Student: The target is a DUF1871 family protein from Novosphingobium: MIQIVLHWAWDPIGVRGIENAADEYDMYAPQVLKLLEADAPTDEIATYLTRVVRDRIELPSNPDRDHDVAAMLRQLYAIDR
The starting nanobody is: QVQLQESGGGLVQAGGSLRLSCKASGITFSDYGFTWYRQAPGKERELVALILPTGWSFTVDSVKGRFTISRDNVQNTVYLEMNNLKPEDTAVYYCNALNLDTREQYWGQGTQVTVSS

Here is the predicted structure of the unmutated complex.
């Protein structure tokens, strides 16, 4: 679930649909999971995503996207599968 | 009393279209995110689409370009527009409402979609 959301919904580089880039964001999923397990608020998860874009990926930030993606991750994590 | 009522399911031939509706009552509709899940016989329930209170939406890859989720805050209804339907889309479709602030969560009883070849 987290990896799918990072690839299809978040995708700050724009690699959607490129087969050999499907795992591009998989390395960020463990920290997202830790934040979800800790019941971190949407703003905290969004801040992590924004830091990754700025510091690791080195692209201009999109805080509105990162907030929406964080809210989506929380929504899906809270639903009994 | 909170109620989510799905409708719009039915039998359709492959390539056809349906629009599912999820009518919500007994909640402050604008405070809830809504999600469509589906469950085929013998399979686990799977995510189809989600729409946040802000109107931001997401669909899974298997239905991207064919399904669209939307919400009408005046009619308190969430829609799933389903185009170019395939036999593998056959399932019971469930609507879920969740308020992230209160953690209140509700499910509808589901609507059957059957796609024949």
């Amino acid at each position: 679930m987290i990896q799918i959301v990072l690839h299809w919904a978040w995708d700050p580089i724009g690699v959607r649909g490129i087969e050999n880039a499907a795992d591009e964001y998989d390395m960020y999923a463990p920290q997202v999971l830790k934040l979800l397990e800790a019941d971190a608020p949407t703003d905290e998860i969004a801040t992590y995503l924004t830091r990754v874009v700025r510091d690791r990926i080195e692209l201009p930030s999109n805080p509105d996207r990162d907030h929406d993606v964080a809210a989506m991750l929380r929504q899906l994590y809270a639903i009994d599968r | 009393q909170v109620q989510l009522q799905e409708s719009g399911g039915g039998l359709v031939q492959a390539g056809g279209s349906l629009r599912l509706s999820c009518k919500a009552s007994g909640i402050t509709f604008s405070d809830y995110g809504f999600t469509w899940y589906r469950q085929a016989p013998g399979k686990e329930r799977e995510l189809v689409a989600l729409i946040l209170p802000t109107g931001w939406s997401f669909t899974v890859d298997s239905v991207k370009g064919r399904f669209t989720i939307s919400r009408d805050n005046v009619q308190n209804t969430v829609y799933l527009e389903m185009n170019n339907l395939k036999p593998e889309d056959t399932a019971v479709y469930y609507c879920n409402a969740l308020n992230l602030d209160t953690r209140e969560q509700y499910w509808g009883q589901g609507t059957q979609v059957t796609v024949s070849s």

Tutor: All structures and binding effects here are model predictions, not experimental findings.

Student: Numbering sequentially along each chain, take the nanobody substitution L98->G in CDR3, where leucine rests against target Q75 and A78. Does it at least match the starting design, our reference?

Tutor: No, it is predicted to fall far short, with no reliable binding pose. Glycine removes the side chain and loosens the backbone, probably costing both packing and loop shape.

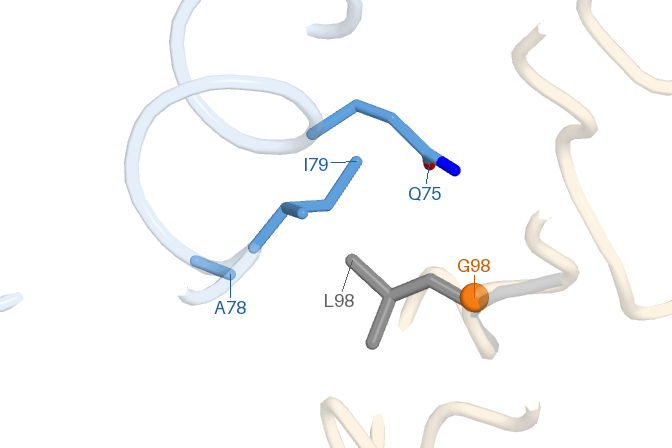
L98->G on the reference pose near target Q75, A78 and I79, with the old side chain gray, the new residue orange and the target blue. Each close-up shows one of several predicted models, with close polar atoms joined by dashes; the text follows the consensus of the predictions, so the two can differ.

Student: Next is L50->I/Q105->W. L50 in CDR2 touches target M72, Q75 and L76, and Q105 in CDR3 touches target I79. Does binding go down?

Tutor: No, predicted binding stays about level, but the nanobody docks differently. I50 meets target W8 and M72, while W105 lies against target H7, R16 and G17 and hydrogen-bonds to the R16 backbone. The new contacts may offset the old ones. The reference stays.

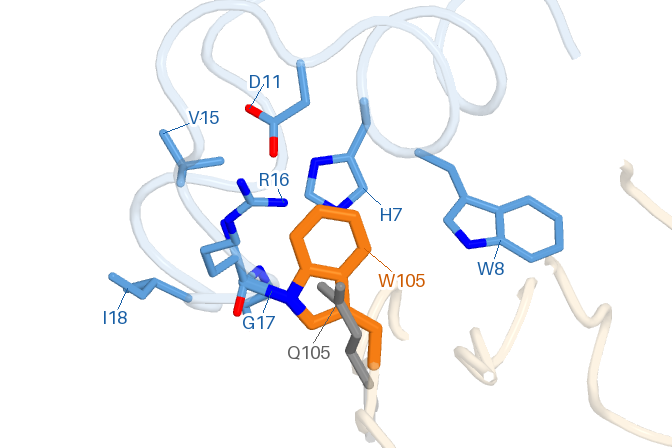
Q105->W near target H7, R16 and G17, with the reference laid onto this design's pose.

Student: How about L50->F/L52->I? L50 covers target M72, Q75 and L76, and its CDR2 neighbor L52 touches target D68 and A71. Better, worse or equivalent?

Tutor: A far worse binder, by prediction, with no dependable pose. A wider ring or an earlier branch point may fit poorly against the target helix, but the two effects cannot be separated.

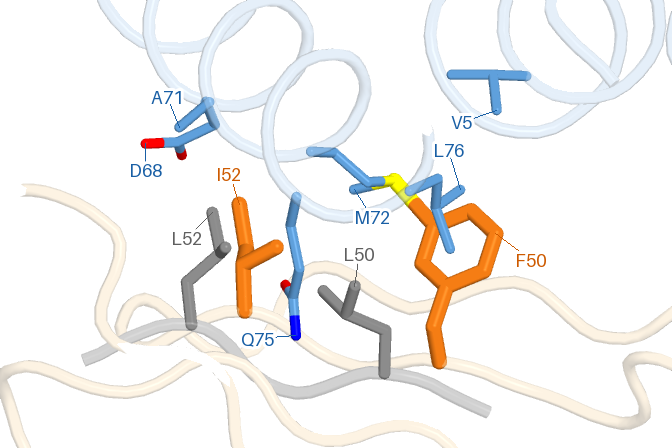
L50->F/L52->I beside target D68, A71, M72, Q75 and L76.

Student: G33 in CDR1 hydrogen-bonds to target Q75 through its backbone. Which way does G33->H shift affinity?

Tutor: Sharply downward in the prediction, and no convincing pose emerges. A backbone bond needs a close approach, which a histidine ring would plausibly block.

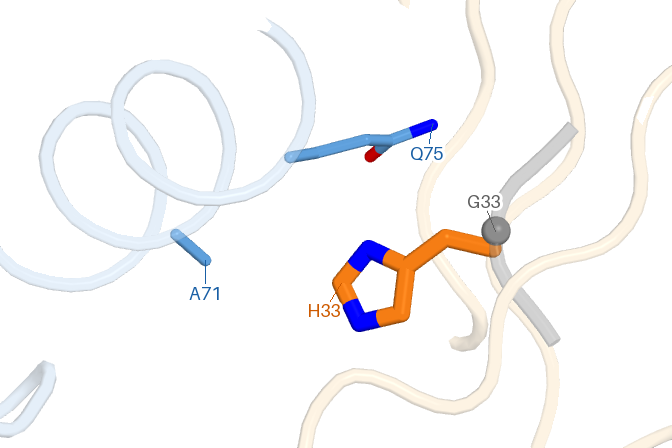
G33->H beside target A71 and Q75.

Student: G33->T/W56->Y changes that same Q75-bonding glycine and a CDR2 tryptophan lying on target D68, V69 and M72. Is this a stronger binder?

Tutor: No, it is predicted to be weaker, and its placement is uncertain. Threonine may crowd position 33, but the tyrosine's share in the loss is unknown.

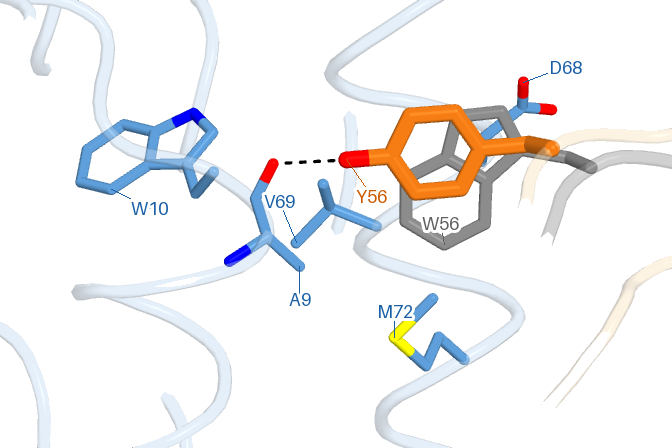
The W56->Y part of the design, with target A9, D68, V69 and M72.

Student: Take W56->F alone, at that contact with target D68, V69 and M72. Is it at least as good as the reference?

Tutor: Yes, it is predicted to surpass it. F56 keeps those partners and adds target A9. Nearby, nanobody L52 reaches target M72, T54 hydrogen-bonds to target D68, and F58 touches target I4. The smaller ring seems to let CDR2 settle more snugly while still covering nonpolar surface. This becomes the reference.

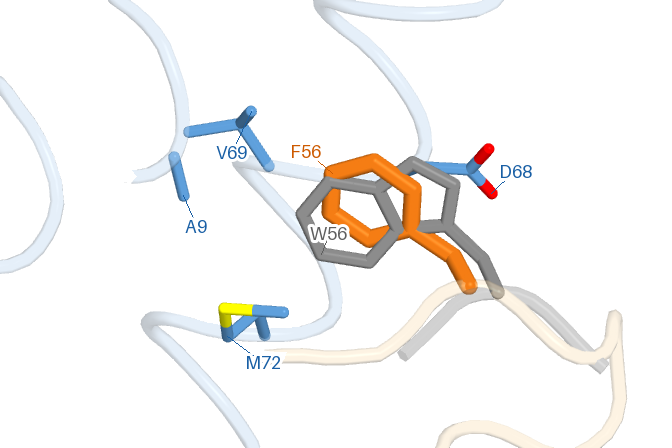
W56->F among target A9, D68, V69 and M72.

Student: L52 now touches target D68, A71 and M72. Does binding drop with L52->F?

Tutor: Yes, the model has it dropping. The nanobody takes another pose, with F52 against target M1, W8 and L76. The ring may be too bulky for the leucine's place on the helix.

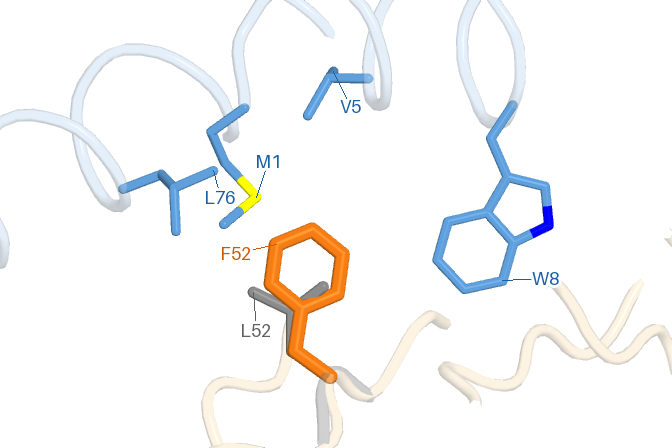
L52->F near target M1, W8 and L76, with the reference laid onto this design's pose.

Student: How do you rate G33->F, at the backbone bond to target Q75?

Tutor: Far worse in predicted binding, without a credible pose. As with histidine, there is probably no room for a ring.

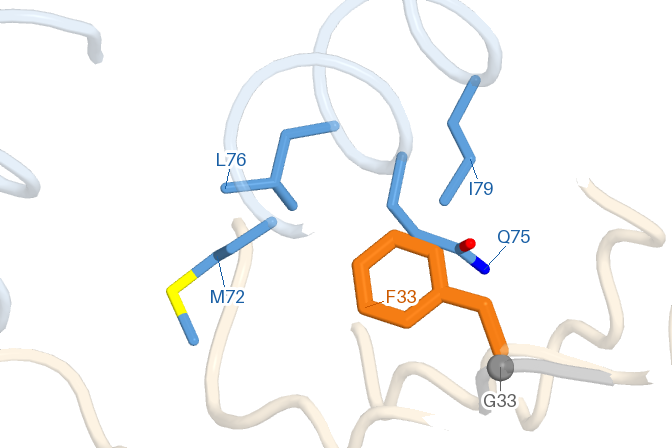
G33->F on the reference pose near target M72, Q75, L76 and I79.

Student: In this reference, L98 lies against target Q75 and also bonds to it through the backbone. Where does L98->F take affinity?

Tutor: Down, in the prediction. F98 touches target Q75 and A78, and nanobody T35, Y37 and L100 gain hydrogen bonds to target Q75, D80 and R74, respectively. However, the backbone bonds to Q75 from positions 33 and 98 both disappear. The ring may disturb the close fit there, and the new bonds apparently do not compensate.

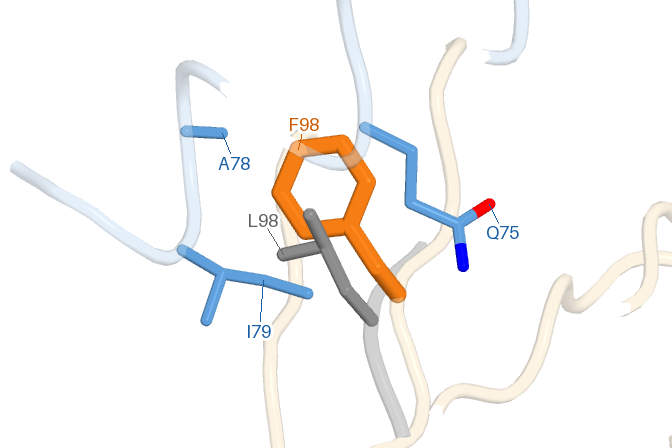
L98->F beside target Q75, A78 and I79.

Student: T35 in CDR1 sits against target I79. Does T35->Y bind more strongly?

Tutor: No, it is expected to bind far more weakly, and the model cannot place it reliably. Tyrosine likely overfills a space suited to a short side chain.

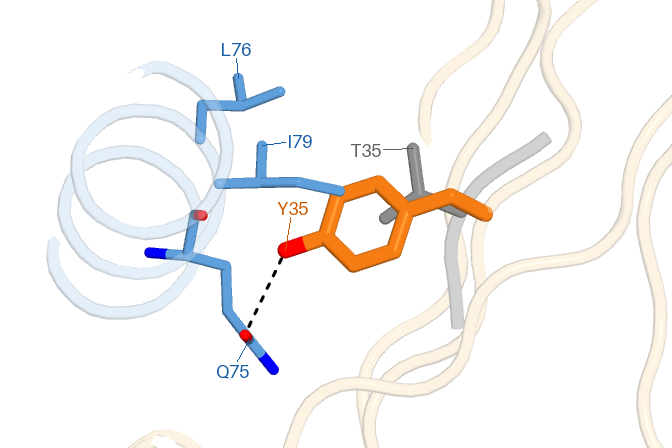
T35->Y near target Q75, L76 and I79.

Student: Does T35->E, at the same contact with target I79, hold up against the reference?

Tutor: No, the prediction falls short. In a changed pose, E35 touches and hydrogen-bonds to target W8 and forms a salt bridge with target R16. A longer, charged side chain probably suits the greasy I79 poorly, and a salt bridge elsewhere need not repay the loss.

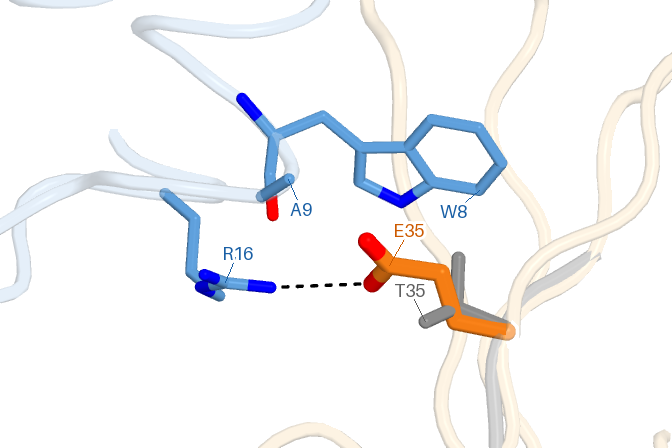
T35->E with target W8, A9 and R16, and the reference laid onto this design's pose.

Student: F56 contacts target A9, D68, V69 and M72. Does F56->R lower binding?

Tutor: No, computed binding stays about level. R56 still lies along D68 and M72 and forms a salt bridge with D68. It loses A9 and V69, nanobody T54 loses its bond to D68, and nanobody K64 comes near the like-charged target R16. The gains and losses seem to cancel, so the reference keeps F56.

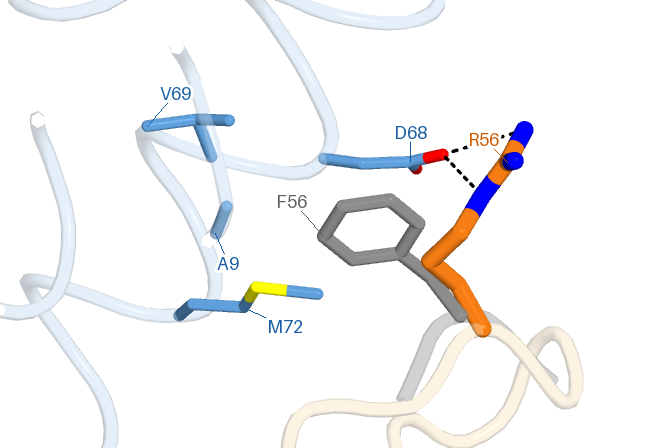
F56->R beside target A9, D68, V69 and M72.

Student: Is L98->Q better, worse or equivalent, given the leucine's packing and backbone bond with target Q75?

Tutor: Worse, by prediction. Q98 touches target Q75 and bonds to its backbone, and nanobody T35, Y37 and Q105 gain hydrogen bonds too. But nanobody L52 loses target M72, and L100 loses target A71 and R74. Considering glycine and phenylalanine as well, this position seems to want leucine's combination of size and nonpolar character.

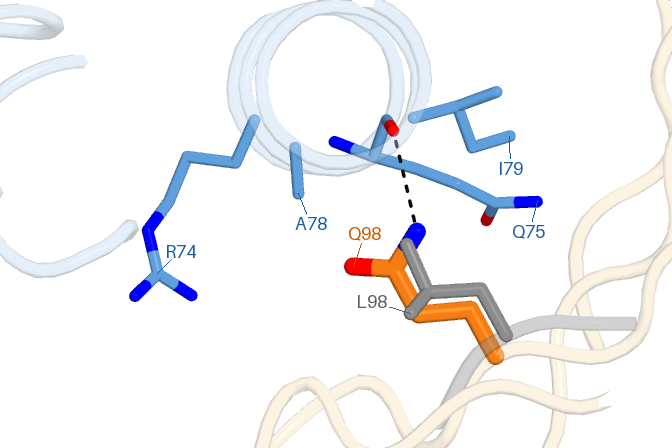
L98->Q near target R74, Q75, A78 and I79.

Student: N96 in CDR3 touches target I79. Which direction does affinity move with N96->L?

Tutor: It is predicted to fall. L96 still touches I79, and pairing two hydrophobic side chains looks sensible, so the contacts do not explain the result.

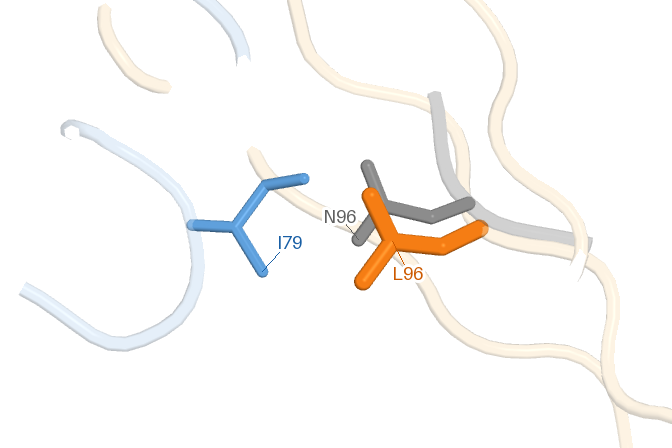
N96->L beside target I79.

Student: G33->A adds a methyl group where the backbone bonds to target Q75. Is that design stronger?

Tutor: No, far weaker in the model. The nanobody shifts pose, and A33 touches target W8 instead. Since even a methyl is poorly tolerated, the site probably needs glycine's lack of a side chain or its backbone freedom.

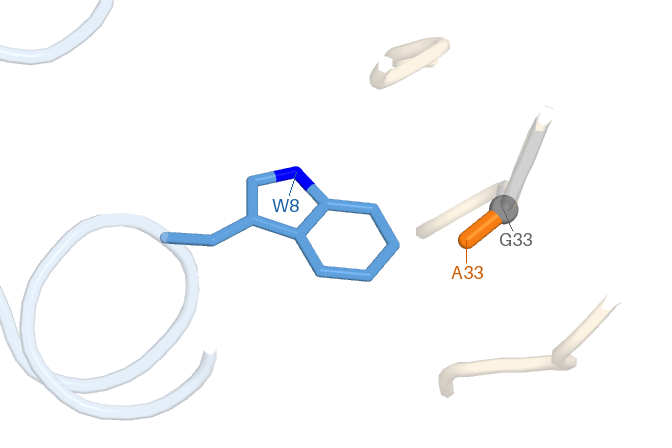
G33->A near target W8, with the reference laid onto this design's pose.

Student: In CDR2, P53 has no lasting target contact and S57 only grazes target M72. Does P53->A/S57->L reach the reference's level?

Tutor: Yes, it is predicted to exceed it, although neither new residue holds a target contact. Nanobody L52 gains target Q75 and loses D68, Q105 regains target I79, L50 loses target L76, and T54 loses its bond to target D68. The loop may sit differently, but the contacts give no clear explanation, and neither substitution can take the credit alone. This is the new reference.

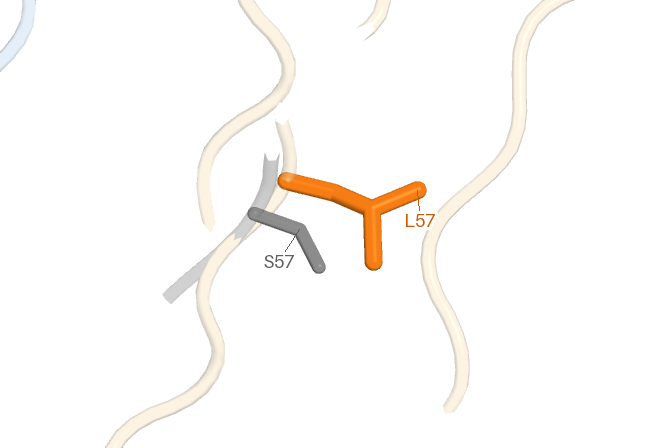
The S57->L part of the design, with no target residue close enough to draw.

Student: L100 in CDR3 lies along target R74 and Q75. Does binding decline with L100->W?

Tutor: Yes, steeply, according to the prediction. W100 only brushes Q75 and no longer rests on R74. Leucine can nestle against the carbon stems of those polar residues, whereas the broad, rigid indole apparently cannot.

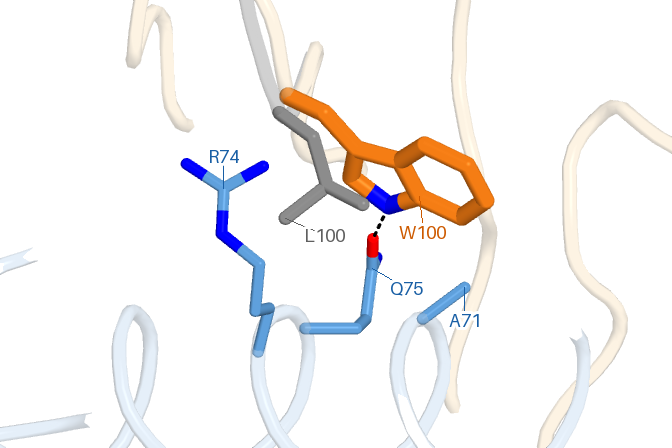
L100->W near target A71, R74 and Q75.

Student: What is the verdict on G33->F/F58->W? G33 bonds to target Q75, and F58 in CDR2 covers target W8, A9 and M72.

Tutor: Far worse predicted binding, with no trustworthy pose. G33->F was already very damaging alone, so this says little about tryptophan at 58.

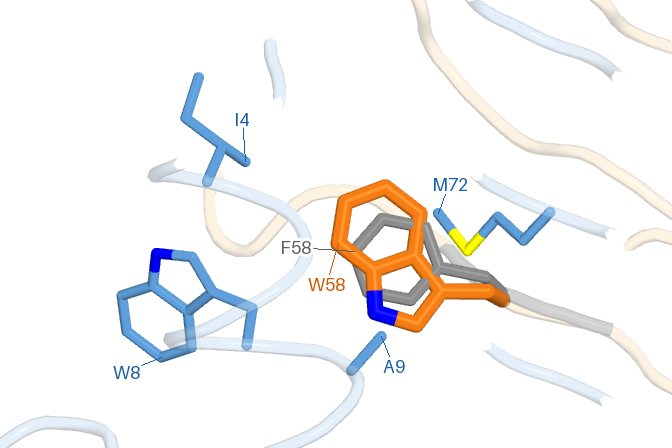
The F58->W part of the design on the reference pose, near target I4, W8, A9 and M72.

Student: Which design is best overall?

Tutor: The one carrying P53->A/W56->F/S57->L. It is predicted to bind far better than the start, with moderate confidence in its interface. Its sequence is: QVQLQESGGGLVQAGGSLRLSCKASGITFSDYGFTWYRQAPGKERELVALILATGFLFTVDSVKGRFTISRDNVQNTVYLEMNNLKPEDTAVYYCNALNLDTREQYWGQGTQVTVSS

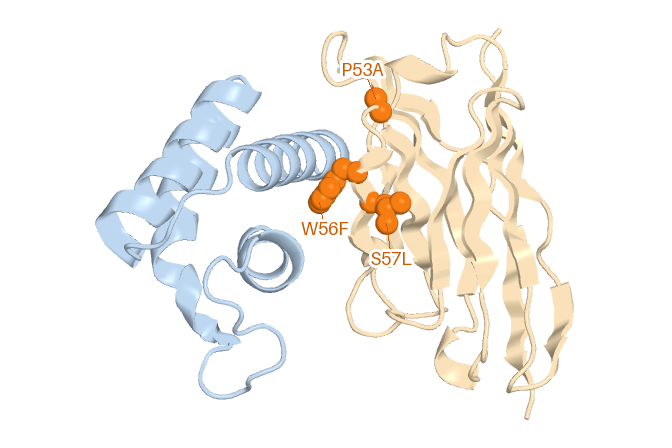
The final complex, with the target pale blue, the nanobody pale orange and the side chains that differ from the start as orange spheres.

Student: What does this target want from a binder?

Tutor: The predictions favor close, mostly nonpolar packing along the target helix from D68 to I79, extending to W8 and A9. Around target Q75, they favor glycine at nanobody position 33, bonding through its backbone, and leucines at 50, 52, 98 and 100. Near target D68 and M72, phenylalanine at 56 does better than tryptophan, and arginine, which pairs with D68, does about as well as phenylalanine. Alanine at 53 and leucine at 57 are favored as a pair, probably indirectly.

Nanobody F58 covers target W8, A9 and M72, while Y37, N96, Q105 and W107 surround target I79, L47 meets target L76, and R103 pairs with target D39. Of these, only N96 is changed alone, and asparagine is preferred to leucine. Threonine is favored at 35.

The predictions argue against a side chain at 33, bulk or negative charge at 35, aromatic rings at 52, 98 or 100, and glycine or glutamine at 98. Extra hydrogen bonds do not appear to pay when they come at the cost of the existing fit.